Researcher: The target is Cmr5, a CRISPR type III-B/RAMP module-associated protein from Anaerolineaceae: MAETVTEQRSLEQKRASHAYNSILEAKQSNVKELKSVARDAPASIQSNGLGQTLAFWKSKDKNKEKEKRYWVIYNHLSSWLKDQRVFEGSDLLVWIATTASSLHYRQATAEALAYLNWYKRFAEAELPDSTKE

The starting binder is this nanobody: QVQLQESGGGLVQAGGSLRLSCAASGSISDFVGVGWYRQAPGKQREFVAISLGELIIYAGSVKGRFTISRDNAKNTVYLQMNSLEPEDTAVYYCNVEYEGRDYWGQGTQVTVSA

Co-folded model of the target and the binder:
């Protein structure tokens, strides 16, 4: 079915709003070096796929200062996809590994990219550059 | 196909104002989103202002000083820039989203002198 301009505009509005609020939250919490992860995220999904990118982020130790940025972006993306009912259950990566059909995985990938393009845009404008502060 | 043409840039002293215009070849009522971005030398392009239906978002560095608006009759998007600071110096780009694609103008230079 063709998506109308009004439907696409409404969805983009929701993506942008969630992403912006997520970036402001991270800024207030002073999440170290999140800007670099946000900058690279869409390209990583394009090159390596959604599942591989998420597995890499989740492999990081959330208790280490520089590594918590990966859990931050994982949680923001998961929150958005859950709000949009893209996946079910308690964990996005588990759903991909155990439940997602090929169709739903591709839909999740497309939605993740659309959301993370906004996330990247807002990160570029709002978050500090790393290490050189 | 959408073609965008920015205008209104120039040299202005700190504290001054400029209004940027972006003329579009398509009807702006058909665009999903419209926005202004900027790129300073040696930096990544960053959002300045975005209008998505009823939602308007400004970058924190320009909030309260800049205003995005549309004029559907003139098929033009505007960025009113007040209280300009040297840090606002950049090439400013208009962006629209139409039929799943982003379209960009060529950019207009804004230079704010101390």
């Amino acid at each position: 079915m063709a998506e109308t301009v009004t439907e696409q505009r409404s969805l983009e509005q929701k993506r942008a709003s969630h992403a912006y609020n997520s970036i402001l939250e991270a800024k207030q919490s002073n999440v170290k070096e999140l800007k670099s992860v946000a900058r690279d995220a869409p390209a990583s999904i394009q090159s390596n796929g959604l599942g591989q990118t998420l597995a890499f982020w989740k492999s990081k130790d959330k208790n280490k200062e520089k590594e918590k940025r990966y859990w931050v972006i994982y949680n923001h993306l998961s929150s958005w996809l859950k709000d949009q009912r893209v996946f079910e259950g308690s964990d996005l990566l588990v759903w991909i590994a155990t439940t997602a059909s090929s169709l739903h995985y591709r839909q999740a990938t497309a939605e993740a990219l659309a959301y993370l393009n906004w996330y990247k845009r807002f990160a570029e404008a709002e978050l500090p550059d790393s290490t050189k502060e | 196909q959408v073609q965008l043409q920015e205008s209104g840039g120039g040299l202005v002293q700190a504290g001054g104002s400029l209004r940027l215009s972006c003329a579009a070849s398509g009807s702006i009522s058909d665009f999903v989103g419209v926005g202004w971005y900027r790129q300073a030398p040696g930096k990544q392009r960053e959002f300045v202002a975005i209008s998505l239906g009823e939602l308007i978002i400004y970058a924190g560095s320009v909030k309260g000083r800049f205003t995005i608006s549309r004029d559907n009759a003139k098929n033009t998007v505007y960025l009113q820039m007040n209280s300009l600071e040297p840090e606002d110096t950049a090439v400013y780009y208009c962006n629209v989203e139409y039929e799943g694609r982003d379209y960009w103008g060529q950019g207009t230079q804004v230079t704010v002198s101390a």

How does it sit on the target?

Modeller: The structures and outcomes here all come from prediction rather than measurement, so real binding may differ. Residues are numbered sequentially along each chain, not by an antibody scheme.

The nanobody lies against a helical surface. In CDR1, Ser29, Phe31 and Val32 make backbone hydrogen bonds to target Arg9. In CDR2, Ile50, Leu52, Leu55 and Ile57 cover a patch that includes target Gln13, Tyr20, Trp118 and Phe122, with framework Phe47 alongside. Framework Tyr37 hydrogen-bonds to target Arg121, which also forms a salt bridge with Asp102 of CDR3. Glu97, in the same loop, rests against target Glu12.

Researcher: Each candidate is built from the best design so far, the reference, and compared with it. What does Tyr58Ile in CDR2 do?

Modeller: It ranks lower. Tyr58 has a backbone hydrogen bond to target Tyr20, whereas the mutant cannot be placed reliably on the target. Isoleucine offers the same backbone groups, so that contact does not explain the drop.

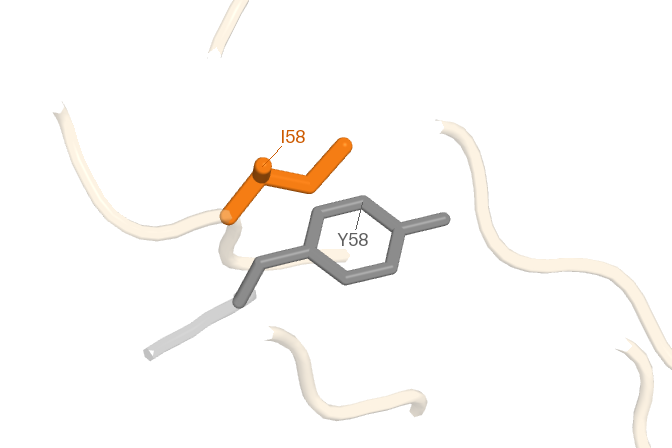
Tyr58Ile, with the old side chain gray and the new one orange; target residues, blue in close-ups, are too distant to appear here. The close-ups each come from a single predicted structure, whose polar contacts are dashed; the text follows the consensus of the predictions, so the two can differ.

Researcher: And Leu52Val with Ala59Lys, both in CDR2?

Modeller: The pair ranks worse. Leu52 lies against target Glu12, Gln13 and Trp118, while Ala59 grazes target Ala125 and Glu126. The candidate's pose is uncertain. Valine may be too short or lysine too long, but their effects cannot be separated.

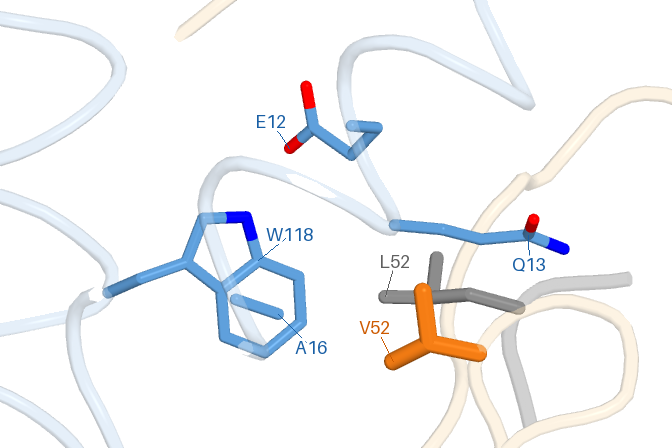
Leu52Val beside target Glu12, Gln13, Ala16 and Trp118.

Researcher: What about Glu54Asp in the same loop?

Modeller: It is inferior by the score, so the starting design remains the reference. Glu54 only brushes target Gln13. Aspartate keeps the charge and is one methylene shorter, but with no dependable pose for it, the cause is unclear.

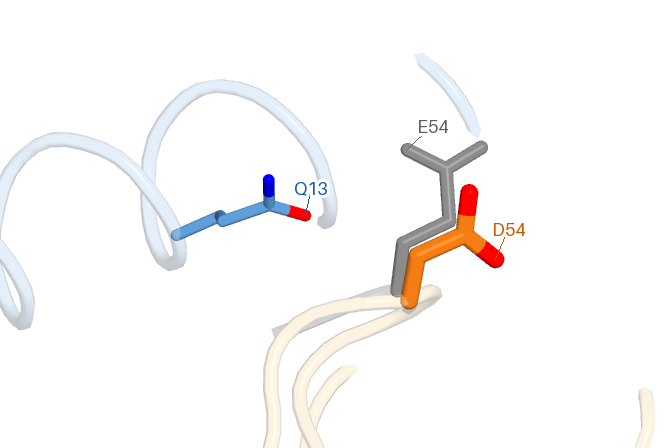
Glu54Asp laid onto the reference pose near target Gln13.

Researcher: How does Leu52Ile fare together with Tyr58Ile?

Modeller: This candidate ranks higher and becomes the reference, carrying both mutations forward. Ile52 keeps leucine's contacts with target Glu12, Gln13 and Trp118 and also reaches Arg9. Ile58 loses the hydrogen bond to target Tyr20 and hardly meets it. Since Tyr58Ile alone ranks lower, a better fit from the shifted branch at position 52 is plausible, though the gain could depend on the combination.

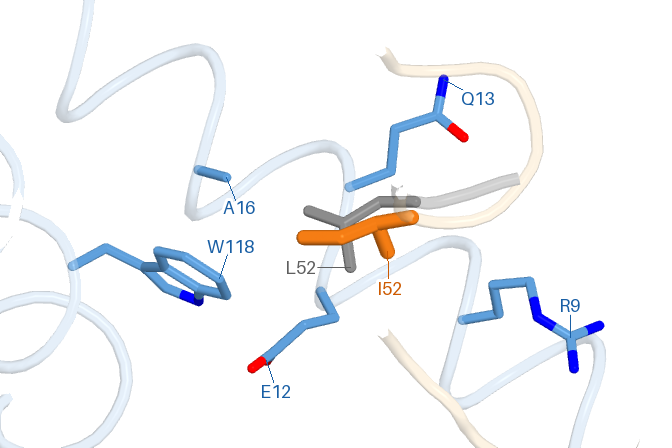
Leu52Ile among target Arg9, Glu12, Gln13, Ala16 and Trp118.

Researcher: What happens with Glu97Leu in CDR3?

Modeller: It ranks far lower. Glu97 sits against target Glu12, so removing one of two neighbouring negative charges might seem helpful. Yet the leucine variant has no well-defined placement. Glutamate may support the loop's shape or suit a partly solvated spot, but the contacts do not settle this.

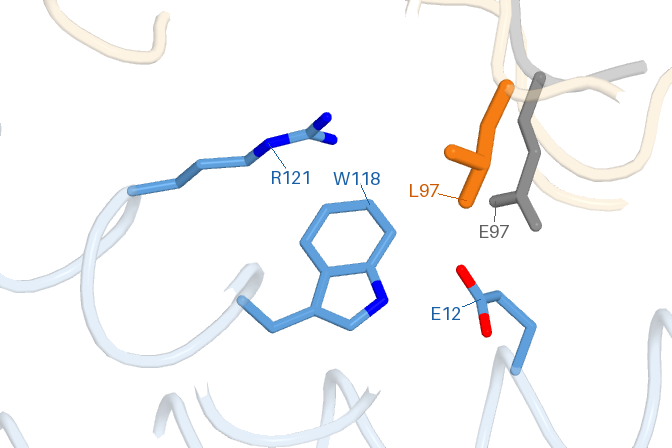
Glu97Leu overlaid on the reference pose, with target Glu12, Trp118 and Arg121.

Researcher: Take Gly53Thr in CDR2 with Asn95His in CDR3.

Modeller: Together they rank much worse. Gly53 lightly touches target Arg9 and Gln13, and Asn95 just reaches target Arg121. No trustworthy pose emerges after the change. Glycine allows backbone angles that threonine resists, which could matter, although the histidine may equally be responsible.

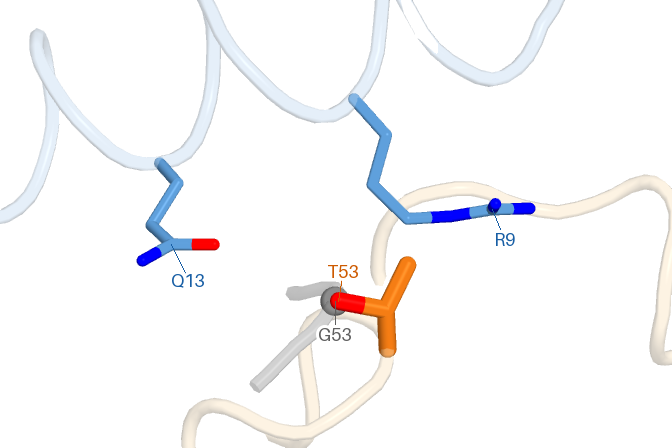
Gly53Thr placed on the reference pose by target Arg9 and Gln13.

Researcher: And Ala59Tyr in CDR2?

Modeller: That is far inferior by the score. Ala59 makes only glancing contact with target Glu126, and the mutant's position on the target is unresolved. A bulky, rigid ring may not fit this edge of the interface.

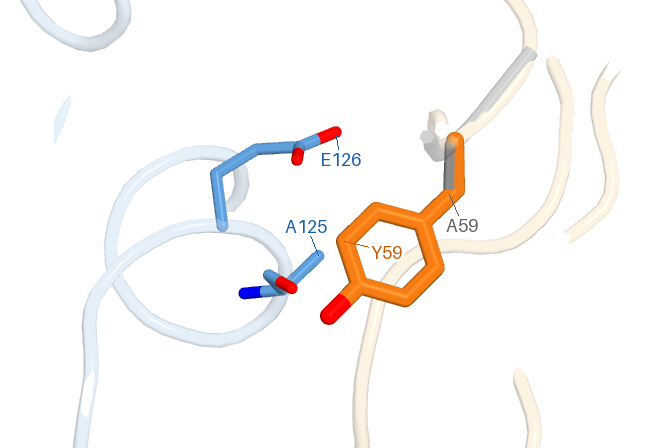
Ala59Tyr superimposed on the reference pose near target Ala125 and Glu126.

Researcher: What comes of Glu54Ile plus Asn95Tyr?

Modeller: The ranking is much lower. In this reference, Glu54 has a backbone hydrogen bond to target Gln13, and Asn95 skims target Arg121. The candidate has no reliable pose. Losing a charge in CDR2 or adding a ring in CDR3 could each be the cause.

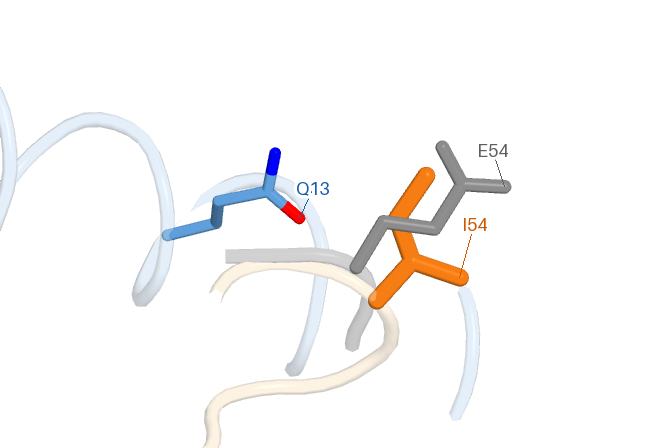
Glu54Ile laid onto the reference pose beside target Gln13.

Researcher: How about Ile52Thr alone?

Modeller: It ranks far worse. Ile52 nestles against target Trp118, Arg9, Glu12 and Gln13, and with threonine the arrangement becomes uncertain. Threonine branches at the same carbon but is smaller and carries a hydroxyl. That suggests this site needs nonpolar bulk against the tryptophan ring and the aliphatic stems of its polar neighbours.

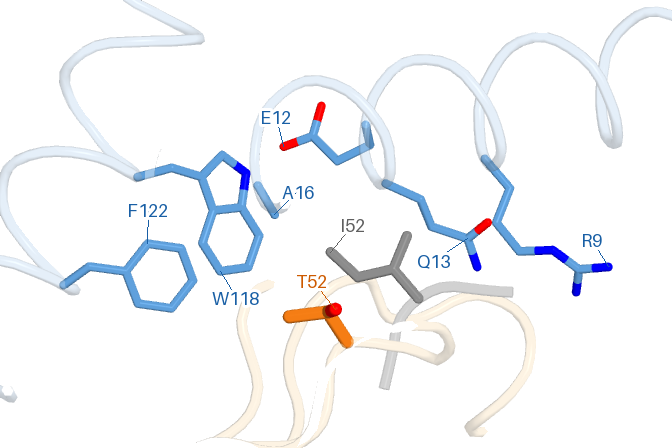
Ile52Thr with target Arg9, Glu12, Gln13, Ala16, Trp118 and Phe122.

Researcher: Suppose Ile57Gln in CDR2 is combined with Asn95Tyr.

Modeller: That combination ranks far below the reference. Ile57 rests on the rings of target Tyr20 and Phe122, while Asn95 is at the fringe of target Arg121. The new contacts cannot be assigned. A polar amide probably suits those rings less well, but Asn95Tyr also appears in another poorly ranked pair, so neither mutation can be singled out.

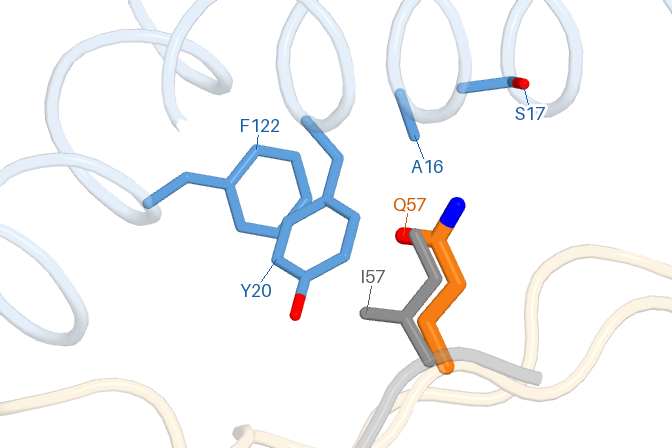
Ile57Gln overlaid on the reference pose, with target Ala16, Ser17, Tyr20 and Phe122.

Researcher: What does Glu97Ile give?

Modeller: A much lower rank. As with leucine, the glutamate beside target Glu12 is gone and no convincing pose remains. Two differently shaped hydrophobic residues fare alike, hinting that glutamate's polarity or charge contributes something despite the apparent repulsion.

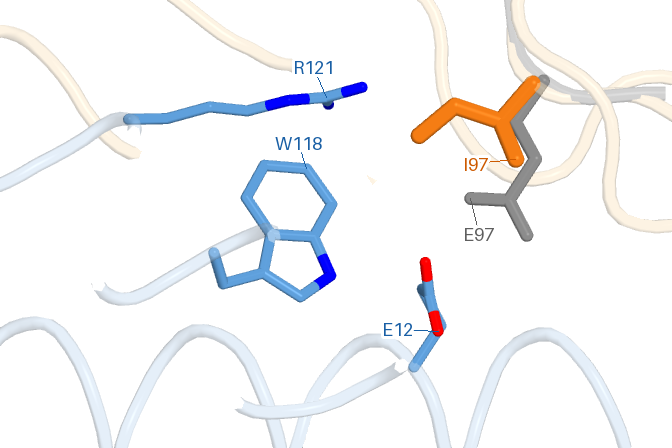
Glu97Ile placed on the reference pose near target Glu12, Trp118 and Arg121.

Researcher: And Ile50Ala in CDR2?

Modeller: By the score it is greatly inferior. Ile50 presses against target Trp118 and Phe122, whereas the alanine variant is not placed with any certainty. A lone methyl group would probably leave a gap over those aromatic rings.

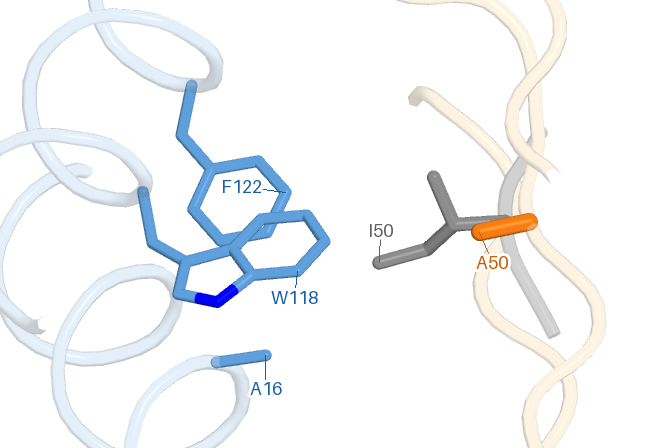
Ile50Ala superimposed on the reference pose, with target Ala16, Trp118 and Phe122.

Researcher: Where does Gly53Tyr land?

Modeller: It ranks far lower. Gly53 just meets target Arg9 and Gln13, and tyrosine leaves the pose in doubt. Here the mutation is isolated, which supports the inference that this position needs glycine's small size or backbone freedom.

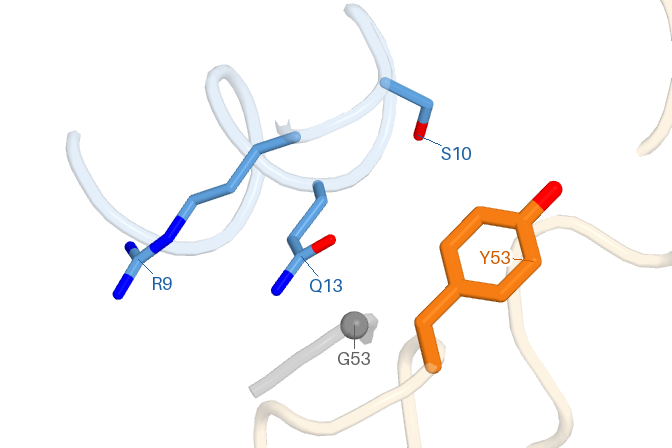
Gly53Tyr near target Arg9, Ser10 and Gln13.

Researcher: What is the effect of Glu54Gln?

Modeller: The candidate ranks much worse. Glu54's backbone hydrogen bond to target Gln13 should be available to glutamine too, yet there is no dependable pose. The side chains are nearly the same size, so the lost negative charge is a possible cause, though no salt bridge accounts for it.

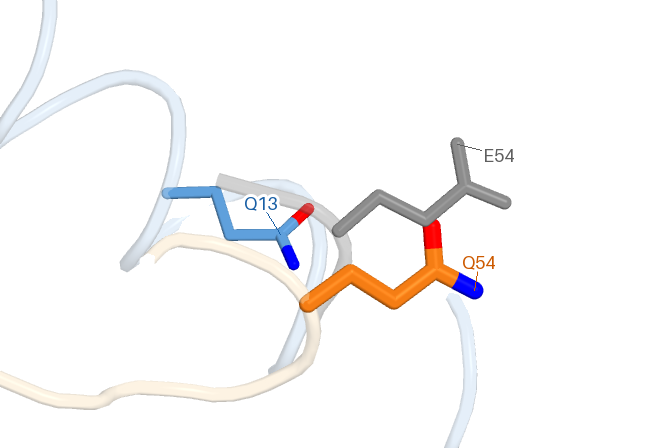
Glu54Gln beside target Gln13.

Researcher: And Glu54Asp on the current reference?

Modeller: It ranks better, and Asp54 joins Ile52 and Ile58 in the new reference. The backbone hydrogen bond to target Gln13 is present before and after, so the contacts do not explain the gain. The same mutation ranks lower in the starting design, which suggests that the shorter acid suits the loop only once one or both isoleucines are in place.

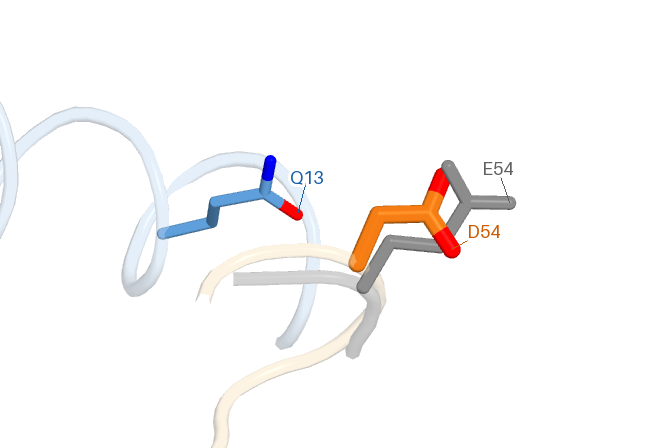
Glu54Asp next to target Gln13.

Researcher: How do Phe31Ile in CDR1 and Asp102Ser in CDR3 do together?

Modeller: They rank far lower. Phe31 has a backbone hydrogen bond to target Arg9, and Asp102 pairs with target Arg121. The candidate's placement is unreliable. Serine cannot form that salt bridge, and losing the ring might reshape CDR1, so either mutation could contribute.

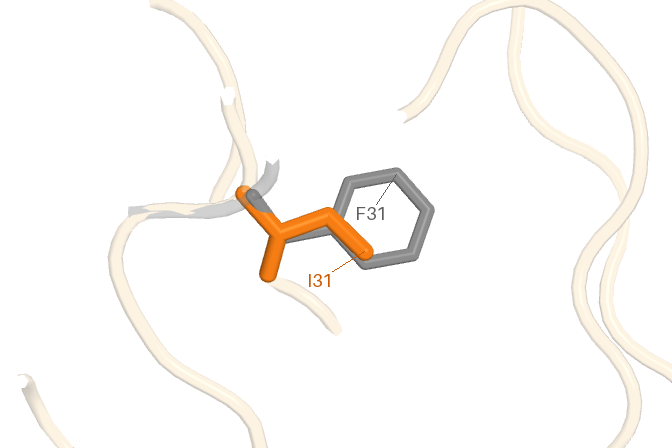
Phe31Ile, with no target residue near enough to be drawn.

Researcher: What about Ala59Gln?

Modeller: It is superior by the score and is carried into the reference. Where alanine only grazes target Ala125 and Glu126, glutamine packs against Ala125. Its flexible, neutral side chain seems to span the gap without the bulk of tyrosine.

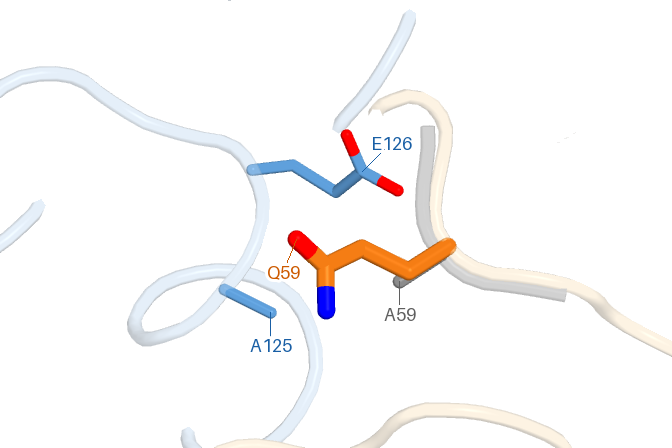
Ala59Gln beside target Ala125 and Glu126.

Researcher: And Ser29Leu in CDR1 with Ile52Arg in CDR2?

Modeller: That pair ranks far worse, leaving the reference unchanged. Ser29 has a backbone hydrogen bond to target Arg9, and Ile52 contacts target Glu12, Gln13 and Trp118. No clear pose survives. Arginine would put a long, charged group where nonpolar packing seems favored, and near the positive target Arg9, but Ser29Leu may share the blame.

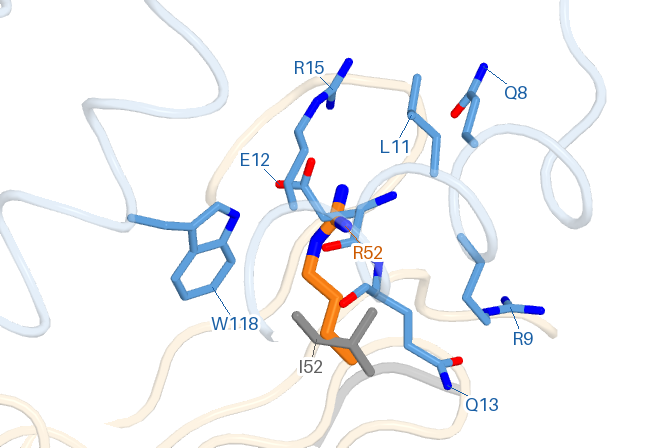
Ile52Arg laid onto the reference pose among target residues including Arg9, Glu12, Gln13 and Trp118.

Researcher: Which design is best overall?

Modeller: The one carrying Leu52Ile, Glu54Asp, Tyr58Ile and Ala59Gln: QVQLQESGGGLVQAGGSLRLSCAASGSISDFVGVGWYRQAPGKQREFVAISIGDLIIIQGSVKGRFTISRDNAKNTVYLQMNSLEPEDTAVYYCNVEYEGRDYWGQGTQVTVSA

It ranks far higher than the start, and its interface is predicted with confidence. Ile58 here makes the backbone hydrogen bond to target Tyr20 that tyrosine makes in the starting design.

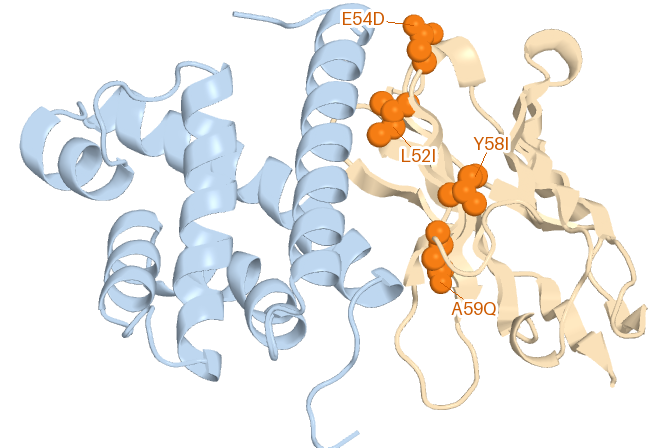
The final complex, with the target pale blue, the binder pale orange and the side chains that differ from the start as orange spheres.

Researcher: So what does this target want from a binder?

Modeller: The predictions favor nonpolar cover over target Tyr20, Trp118 and Phe122, supplied by binder Phe47, Ile50, Ile52 and Ile57. Around that core, the best design keeps CDR1's backbone hydrogen bonds to target Arg9, and holds target Arg121 with binder Tyr37 and Asp102. In the binder's CDR2, the predictions prefer glycine at 53, glutamine at 59 reaching target Ala125, and an acid at 54, specifically aspartate when Ile52 and Ile58 are present.

They disfavor shrinking binder Ile50, making Ile52 smaller and polar, putting tyrosine at 53 or 59, and neutralizing position 54. They also favor keeping binder Glu97 over a branched hydrophobic residue, even with target Glu12 beside it.